Our target is the probable endolytic peptidoglycan transglycosylase RlpA from Chitinophaga.

Target sequence: MLTGKAGREHTGDEVTVVVPEKKKETGARGVASYYADKFNGRLTANGEVFSNSKMTAAHNTLPLGTYVKVTNLRNGHSVIVRITDRLHRENTRIIDLTKAAARKLGFLTRGLTRVRVETI

Starting nanobody, numbered sequentially like the target: EVQLVESGGGLVQPGGSLRLSCAASGRTSSLSGIGWFRQAPGQEREFVALIMLSGDTADYSDSAKGRFTISRDNAKNTVYLQMNSLKPEDTGVYFCAAMGKDTRGYEYWGQGTQVTVSS

The predicted pose of the binder on its target:
Amino acid sequence: MLTGKAGREHTGDEVTVVVPEKKKETGARGVASYYADKFNGRLTANGEVFSNSKMTAAHNTLPLGTYVKVTNLRNGHSVIVRITDRLHRENTRIIDLTKAAARKLGFLTRGLTRVRVETI
Amino acid sequence: EVQLVESGGGLVQPGGSLRLSCAASGRTSSLSGIGWFRQAPGQEREFVALIMLSGDTADYSDSAKGRFTISRDNAKNTVYLQMNSLKPEDTGVYFCAAMGKDTRGYEYWGQGTQVTVSS
């Protein structure tokens, strides 16, 4: 049995490979960064006061107030953050984190990392 | 550099409807989202709704869901808040606010329009 159809390799070569659809519950992958301190005190998209000391994030489409698990794909570390803010759709980053979240994920010094974002 | 002007506020009985407008002028091509907040006396400004101008994604507070609809008219640089089934708790000054190029929170604010819902 193939691993997506793991036990079916006896017929696998004649069968078109089924590409999994993104709507299946796999987490979205992309690049994460974090906010500069100049944003402290500004209201976020959902009206909360932003602070780099909190465990929150910006995302372009997930519902505001949603909790997500963010996994740093470089080191396997994870945090839980609440989506409180929006990114511009043309932004190349999938998520912007607070500095507190980036520190726990272990990428504060590097500035950027690849992540997986999963709703809880 | 961006000016926001709200209109459409007024006095209405409970259960009534109002439509608020937010007209944006100036360097509006740099805006990424426009939202609505409200503030009752002695309270903090409270998020009501947001529309992202790329893709027209809308977000609502829990108190607004099912009663309020945010929309925009691309031709007029105007965002609307249709408010139905109004309650006395909806009373307050309604502000529109705009997210600038950075999209990290709201950079521009209007001066507000009063909405009063009283029996």

The structures and effects we discuss are computed predictions, plausible but untested by experiment.

## Round 1: S32P and G105A

For the variant with S32P in CDR1 and G105A in CDR3, predicted binding affinity declines. Proline keeps serine's contact with target H88. Alanine leans against target R42, but loses glycine's backbone hydrogen bond to target D85, and the neighbouring binder Y106 loses its backbone pairing with target L43. CDR3 may be seated less well, though either substitution could contribute.

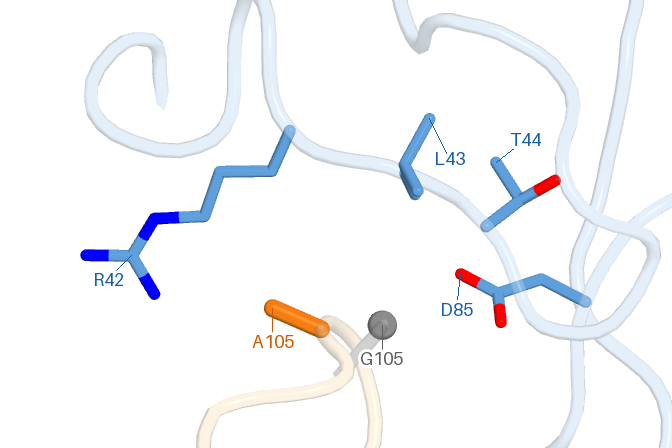
G105A beside target R42, L43, T44 and D85, with the old side chain in gray, the new in orange and target residues in blue. Only one of the repeated predictions is pictured each time, with dashes for its possible hydrogen bonds; the discussion ignores those that don't recur across predictions.

## Round 2: D59K and M99D

Predicted affinity class for D59K with M99D: severely compromised. The model cannot place this variant reliably, so we reason from the parent sequence. There, D59 in CDR2 forms a salt bridge with target R86, while M99 in CDR3 grazes target A45, D85 and R86. Lysine could face a positive charge and aspartate a negative one, so both may be repelled.

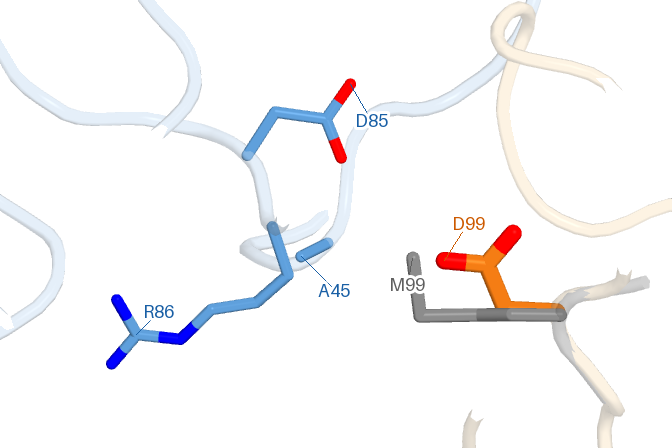
M99D overlaid on the earlier pose, near target A45, D85 and R86.

## Round 3: L50Y and S54Y

On this prediction, L50Y and S54Y, both in CDR2, would make binding stronger. Leucine 50 lies against target A45, and tyrosine reaches R86 as well. Position 54 keeps its contact with target R89. Aromatic rings pair well with arginine, which may explain the gain. The binder also shifts, bringing its M52 and T57 to target N60 while giving up some CDR3 backbone hydrogen bonds. We carry both substitutions into the parent sequence.

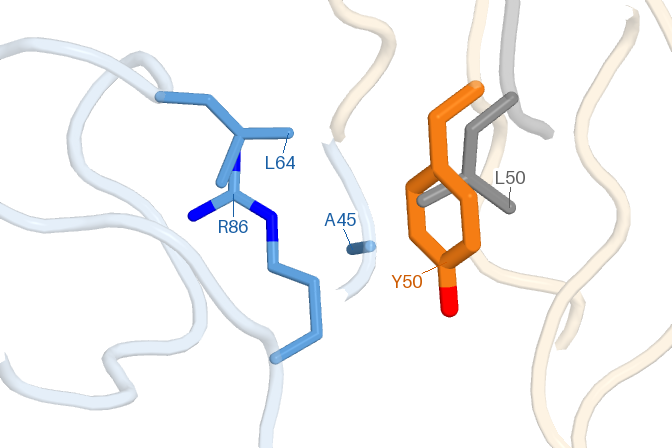
L50Y with target A45, L64 and R86.

## Round 4: R104V and Y106W

With R104V and Y106W in CDR3, predicted affinity falls sharply, and no dependable pose emerges. In the parent sequence, R104 rests against target Y35 and F39, hydrogen-bonds to Y35 and forms a salt bridge with D96. Valine has neither that reach nor that charge. Tryptophan, meanwhile, lacks the hydroxyl through which binder Y106 bonds to the target A45 backbone. Either loss could matter.

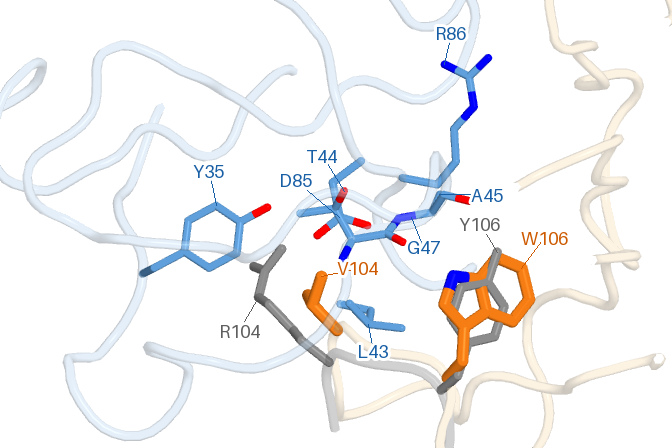
R104V and Y106W overlaid on the earlier pose, among target Y35, L43, T44, A45, G47, D85 and R86.

## Round 5: Y50R and D59S

Predicted affinity class for Y50R with D59S: badly compromised. The variant's placement is uncertain, but both original CDR2 residues touch target R86. Serine removes the salt bridge to it, and arginine puts a like charge in place of the ring, so electrostatics is a plausible explanation.

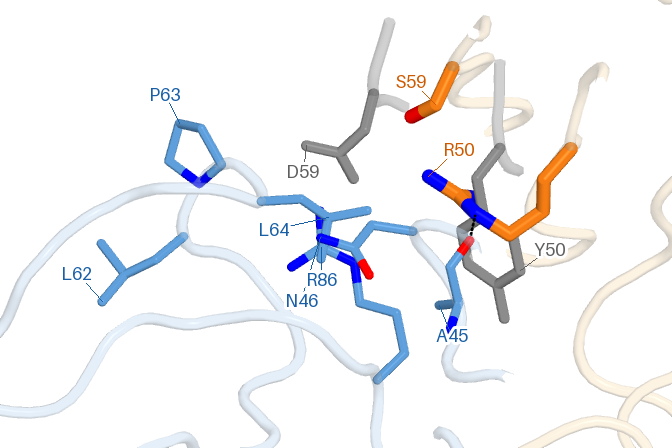
Y50R and D59S near target A45, N46, L62, P63, L64 and R86.

## Round 6: S32L and Y50L

The prediction is that S32L and Y50L would weaken binding. In CDR1, position 32 trades target H88 for R89. Leucine 50 keeps target A45 but falls short of R86, and as the pose moves, binder M52 and T57 leave target N60. This undoes contacts gained in round 3, suggesting that the ring helps position CDR2, although S32L may share responsibility.

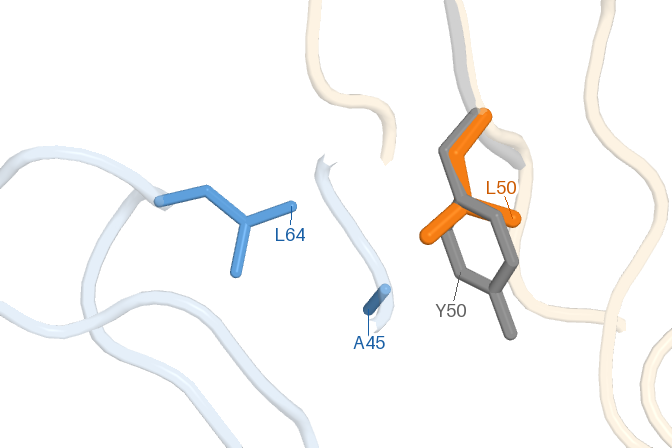
Y50L beside target A45 and L64, with the old binder overlaid on the new pose.

## Round 7: Y50S and K101A

For the Y50S and K101A variant, computed affinity drops. Serine 50 only brushes target A45, and binder M52 again leaves target N60. In CDR3, alanine gives up K101's salt bridge with target E90 and its backbone hydrogen bond to H88. Both side chains shrink and lose partners, so we cannot divide the cost between them.

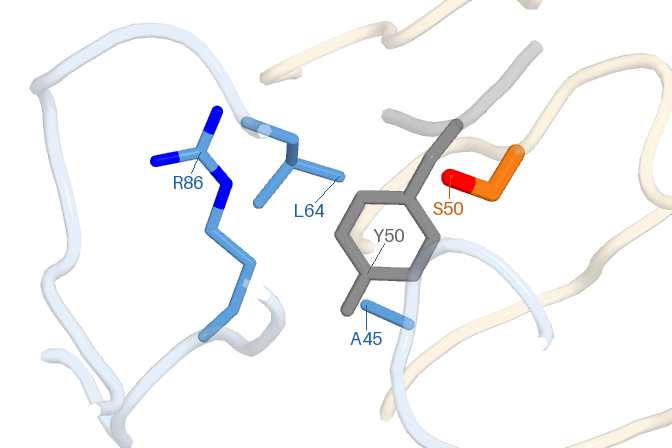
Y50S with target A45, L64 and R86.

## Round 8: Y106F

Predicted affinity class for Y106F: heavily compromised, with no reliable binding pose. This substitution removes just a hydroxyl from CDR3. Phenylalanine could in principle still cover target L43 and A45, but it cannot hydrogen-bond to the A45 backbone as tyrosine does. We infer that this bond is an important anchor.

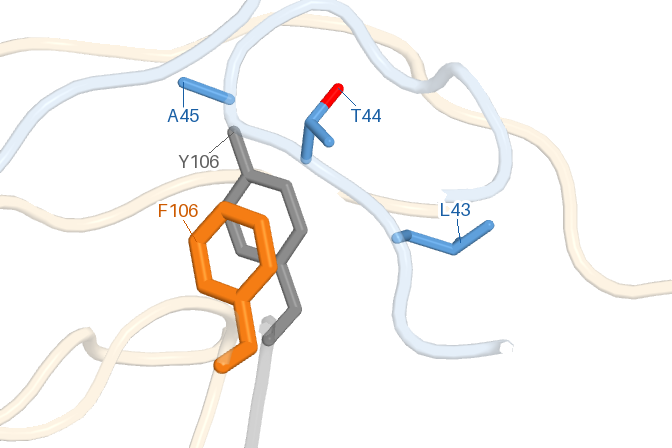
Y106F with target L43, T44 and A45.

## Round 9: Y54V and D59N

On this prediction, Y54V and D59N would make binding much weaker, and the model settles on no trustworthy arrangement. Valine removes the CDR2 ring beside target R89. Asparagine keeps roughly the shape of aspartate but lacks the charge that pairs with target R86. Shape alone may be insufficient at 59, though the lost ring clouds that conclusion.

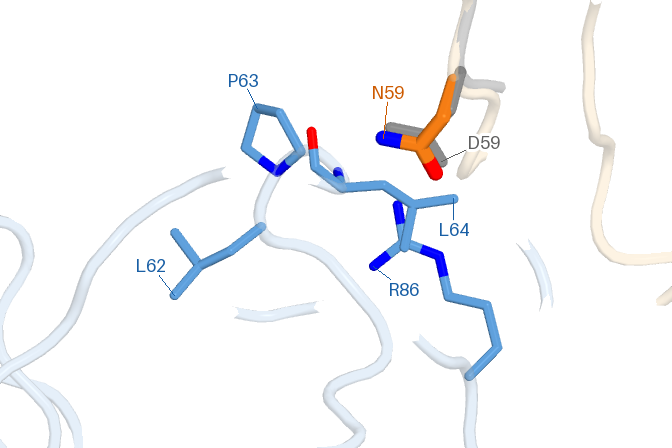
D59N overlaid on the earlier pose, near target L62, P63, L64 and R86.

## Round 10: Y54L and Y106P

With Y54L and Y106P, modelled affinity declines steeply, leaving the pose in doubt. Proline removes both the ring against target L43 and A45 and the hydroxyl, and it constrains the CDR3 backbone. Since losing the hydroxyl alone is so costly in round 8, we learn little about leucine beside target R89.

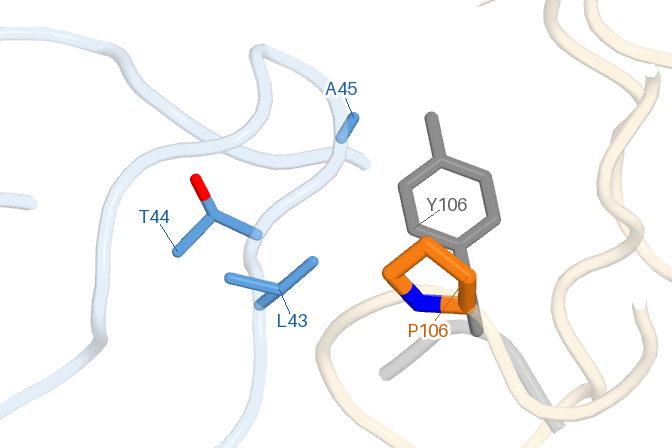
Y106P overlaid on the earlier pose, beside target L43, T44 and A45.

## Round 11: G105D

Predicted affinity class for G105D: improved. Glycine in this CDR3 position scarcely meets target R42 and L43. Aspartate lies against R42 and hydrogen-bonds to the L43 backbone, and the nearby positive charge probably suits it. The pose adjusts, and binder R104 loses its backbone bond to target R42, but the trade appears worthwhile. D105 joins the parent sequence.

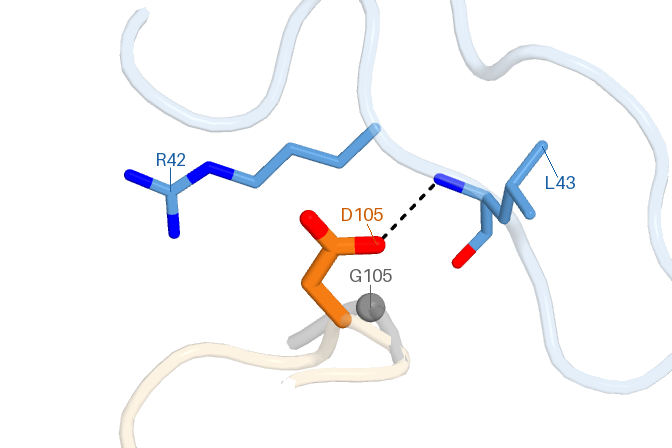
G105D beside target R42 and L43, with the old binder overlaid on the new pose.

## Round 12: M99K and D102E

The model expects M99K and D102E, both in CDR3, to strengthen binding. Methionine 99 simply rests on target A45. Lysine keeps that contact and adds contact with target T44, a hydrogen bond to the L43 backbone and a salt bridge with D85. Position 102 only skims target F39, before and after. The contacts point to lysine, although the substitutions are not tested separately. We keep both.

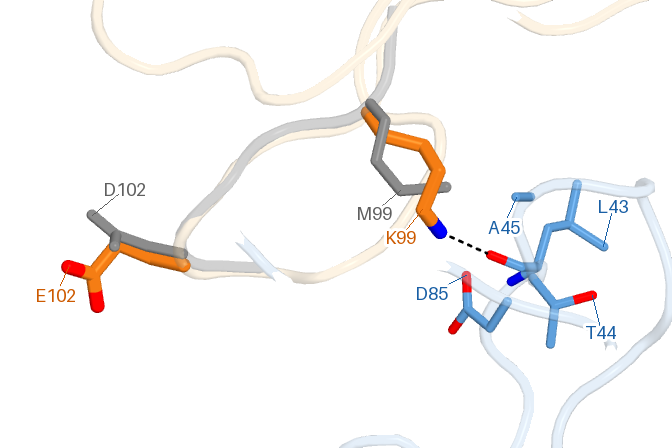
M99K and D102E with target L43, T44, A45 and D85.

## Round 13: D59W and R104F

For the D59W and R104F variant, predicted affinity plunges, and the binder has no convincing placement. In the parent sequence, D59 pairs with target R86 and hydrogen-bonds to the L64 backbone, while R104 pairs with target D96 and bonds to Y35. The new rings offer hydrophobic surface, but that apparently cannot replace these charged interactions.

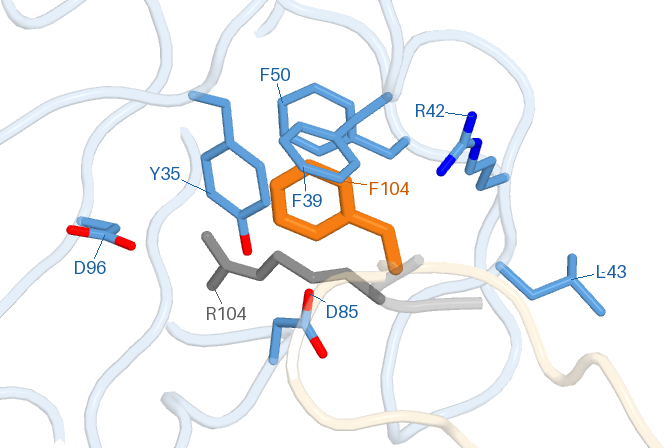
R104F overlaid on the earlier pose, among target Y35, F39, R42, L43, F50, D85 and D96.

## Round 14: K99R and D105G

Predicted affinity class for K99R with D105G: compromised. Arginine preserves lysine's bonds to target L43 and D85, though it loses contact with T44. Glycine gives up aspartate's hold on target R42 and L43, and binder R104 loses its bond to target Y35. Given round 11, the missing aspartate is a likely cause, but arginine may contribute.

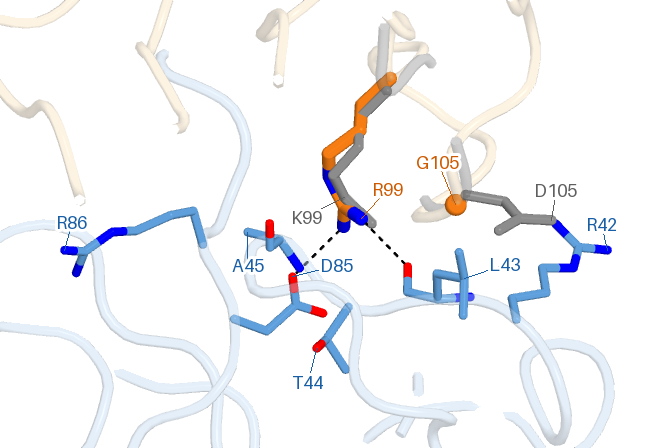
K99R and D105G with target R42, L43, T44, A45, D85 and R86.

## Round 15: Y50L and D105G

On this prediction, Y50L and D105G would leave binding far weaker. Leucine loses target R86, and glycine loses the hydrogen bond to target L43. The pose shifts, separating binder M52 and T57 from target N60 and breaking binder D59's bond to the target L64 backbone. Loosening CDR2 and CDR3 together may explain the size of the fall.

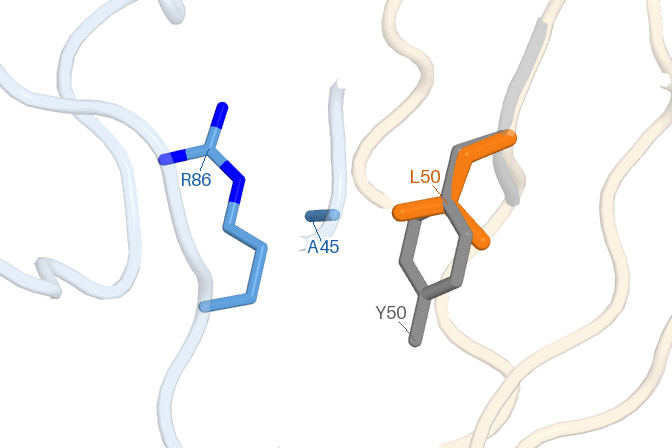
Y50L beside target A45 and R86, with the old binder overlaid on the new pose.

## Round 16: Y54K and D59V

With Y54K and D59V in CDR2, expected affinity drops greatly, and the pose is unresolved. Lysine would bring a positive charge toward target R89. Valine can make neither aspartate's salt bridge with target R86 nor its hydrogen bond to L64. Both seem poorly matched to this arginine-rich surface.

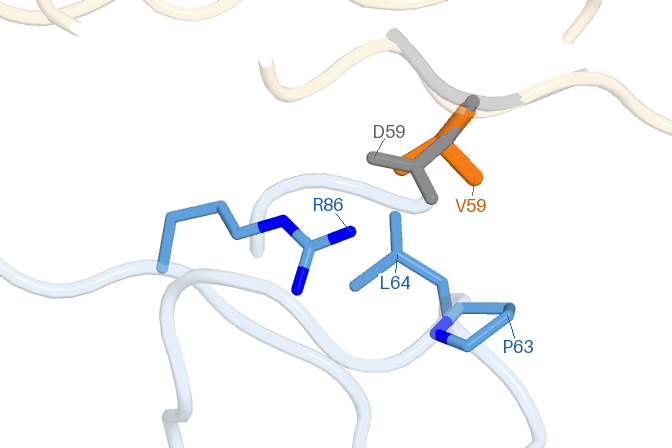
D59V overlaid on the earlier pose, near target P63, L64 and R86.

## Round 17: T103M and D105F

Predicted affinity class for T103M with D105F: strongly compromised. In CDR3, methionine loses threonine's backbone hydrogen bond to target R42 and just grazes F39. Phenylalanine covers target F39 and R42 but cannot bond to the L43 backbone, and binder K99 loses its own bond there. The added hydrophobic contact seems poor compensation for this polar network.

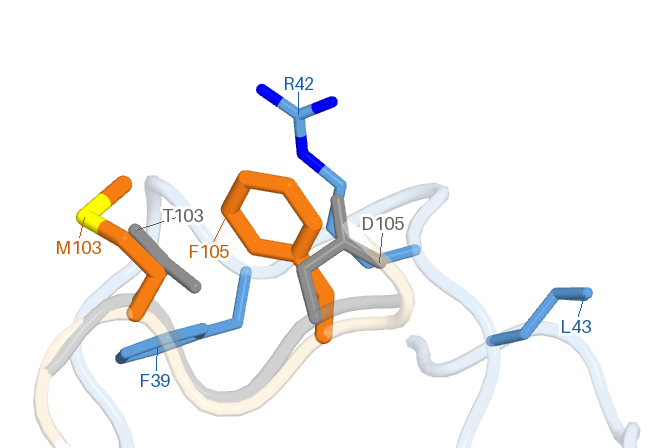
D105F and T103M beside target F39, R42 and L43, with the old binder overlaid on the new pose.

## Round 18: T103Q

By the model's estimate, T103Q would make binding much weaker. Glutamine makes only glancing contact with target F39 and R42, and the backbone bond to R42 disappears. Binder R104 also loses its bond to target Y35, and a new backbone pairing between binder R72 and target V15 does not compensate. Threonine's compact, branched side chain may help hold CDR3 in shape.

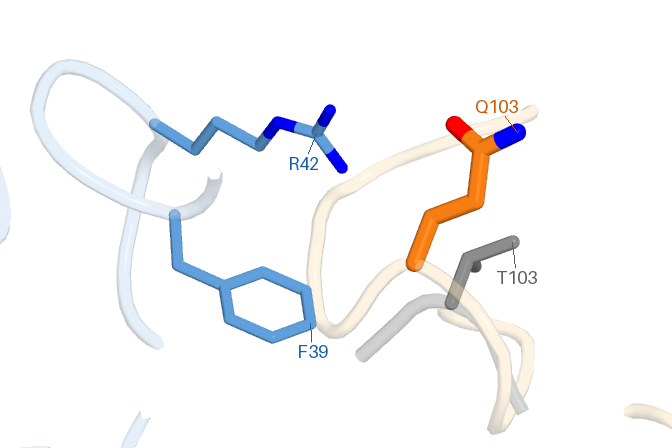
T103Q beside target F39 and R42, with the old binder overlaid on the new pose.

## Round 19: T103A

For the T103A variant, predicted affinity declines, though less than with glutamine. Alanine touches target L87 and no longer bonds through its backbone to R42. Binder D105 gains a salt bridge with target R42 but loses its bond to L43, and binder R104 again lets go of target Y35. Since both smaller and longer residues disturb their neighbours, threonine probably serves a structural role.

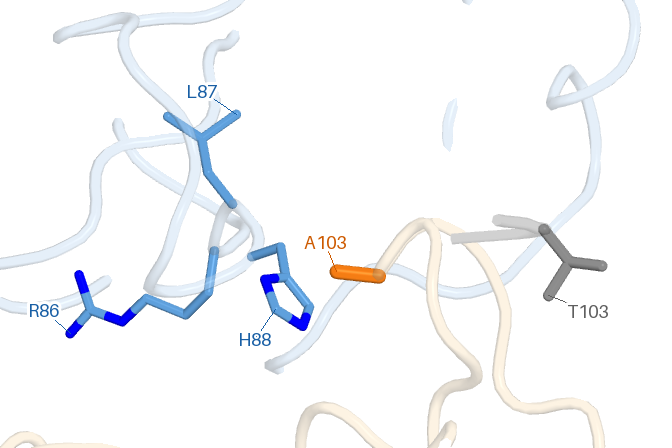
T103A near target R86, L87 and H88, with the old binder overlaid on the new pose.

## What this target wants

Our best design is the parent sequence from round 12, carrying L50Y, S54Y, M99K, D102E and G105D. It is predicted to bind far better than the starting nanobody, with a confidently modelled interface.

Final sequence: EVQLVESGGGLVQPGGSLRLSCAASGRTSSLSGIGWFRQAPGQEREFVAYIMLYGDTADYSDSAKGRFTISRDNAKNTVYLQMNSLKPEDTGVYFCAAKGKETRDYEYWGQGTQVTVSS

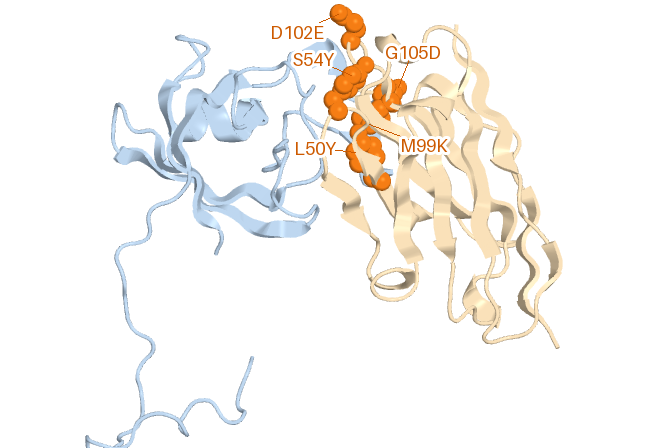
The final complex, with the target in pale blue, the binder in pale orange and side chains that differ from the start as orange spheres.

In CDR2, the predictions favor rings and negative charge facing the target's arginines: binder Y50 against A45 and R86, Y54 against R89, and D59 paired with R86. These positions only ever change alongside another, so their individual weights remain uncertain.

In CDR3, they favor side chains that hydrogen-bond to the exposed backbone of target L43 and A45, namely binder K99, D105 and Y106. They also favor positive charges toward the target's aspartates, with K99 meeting D85 and R104 meeting D96 beside Y35 and F39. The clearest evidence, from single substitutions, supports threonine at 103, aspartate at 105 and tyrosine at 106.

The predictions argue against placing like charges together, shrinking the ring at 50, replacing T103, removing the hydroxyl at 106, or trading the charged residues at 59, 104 and 105 for hydrophobic bulk.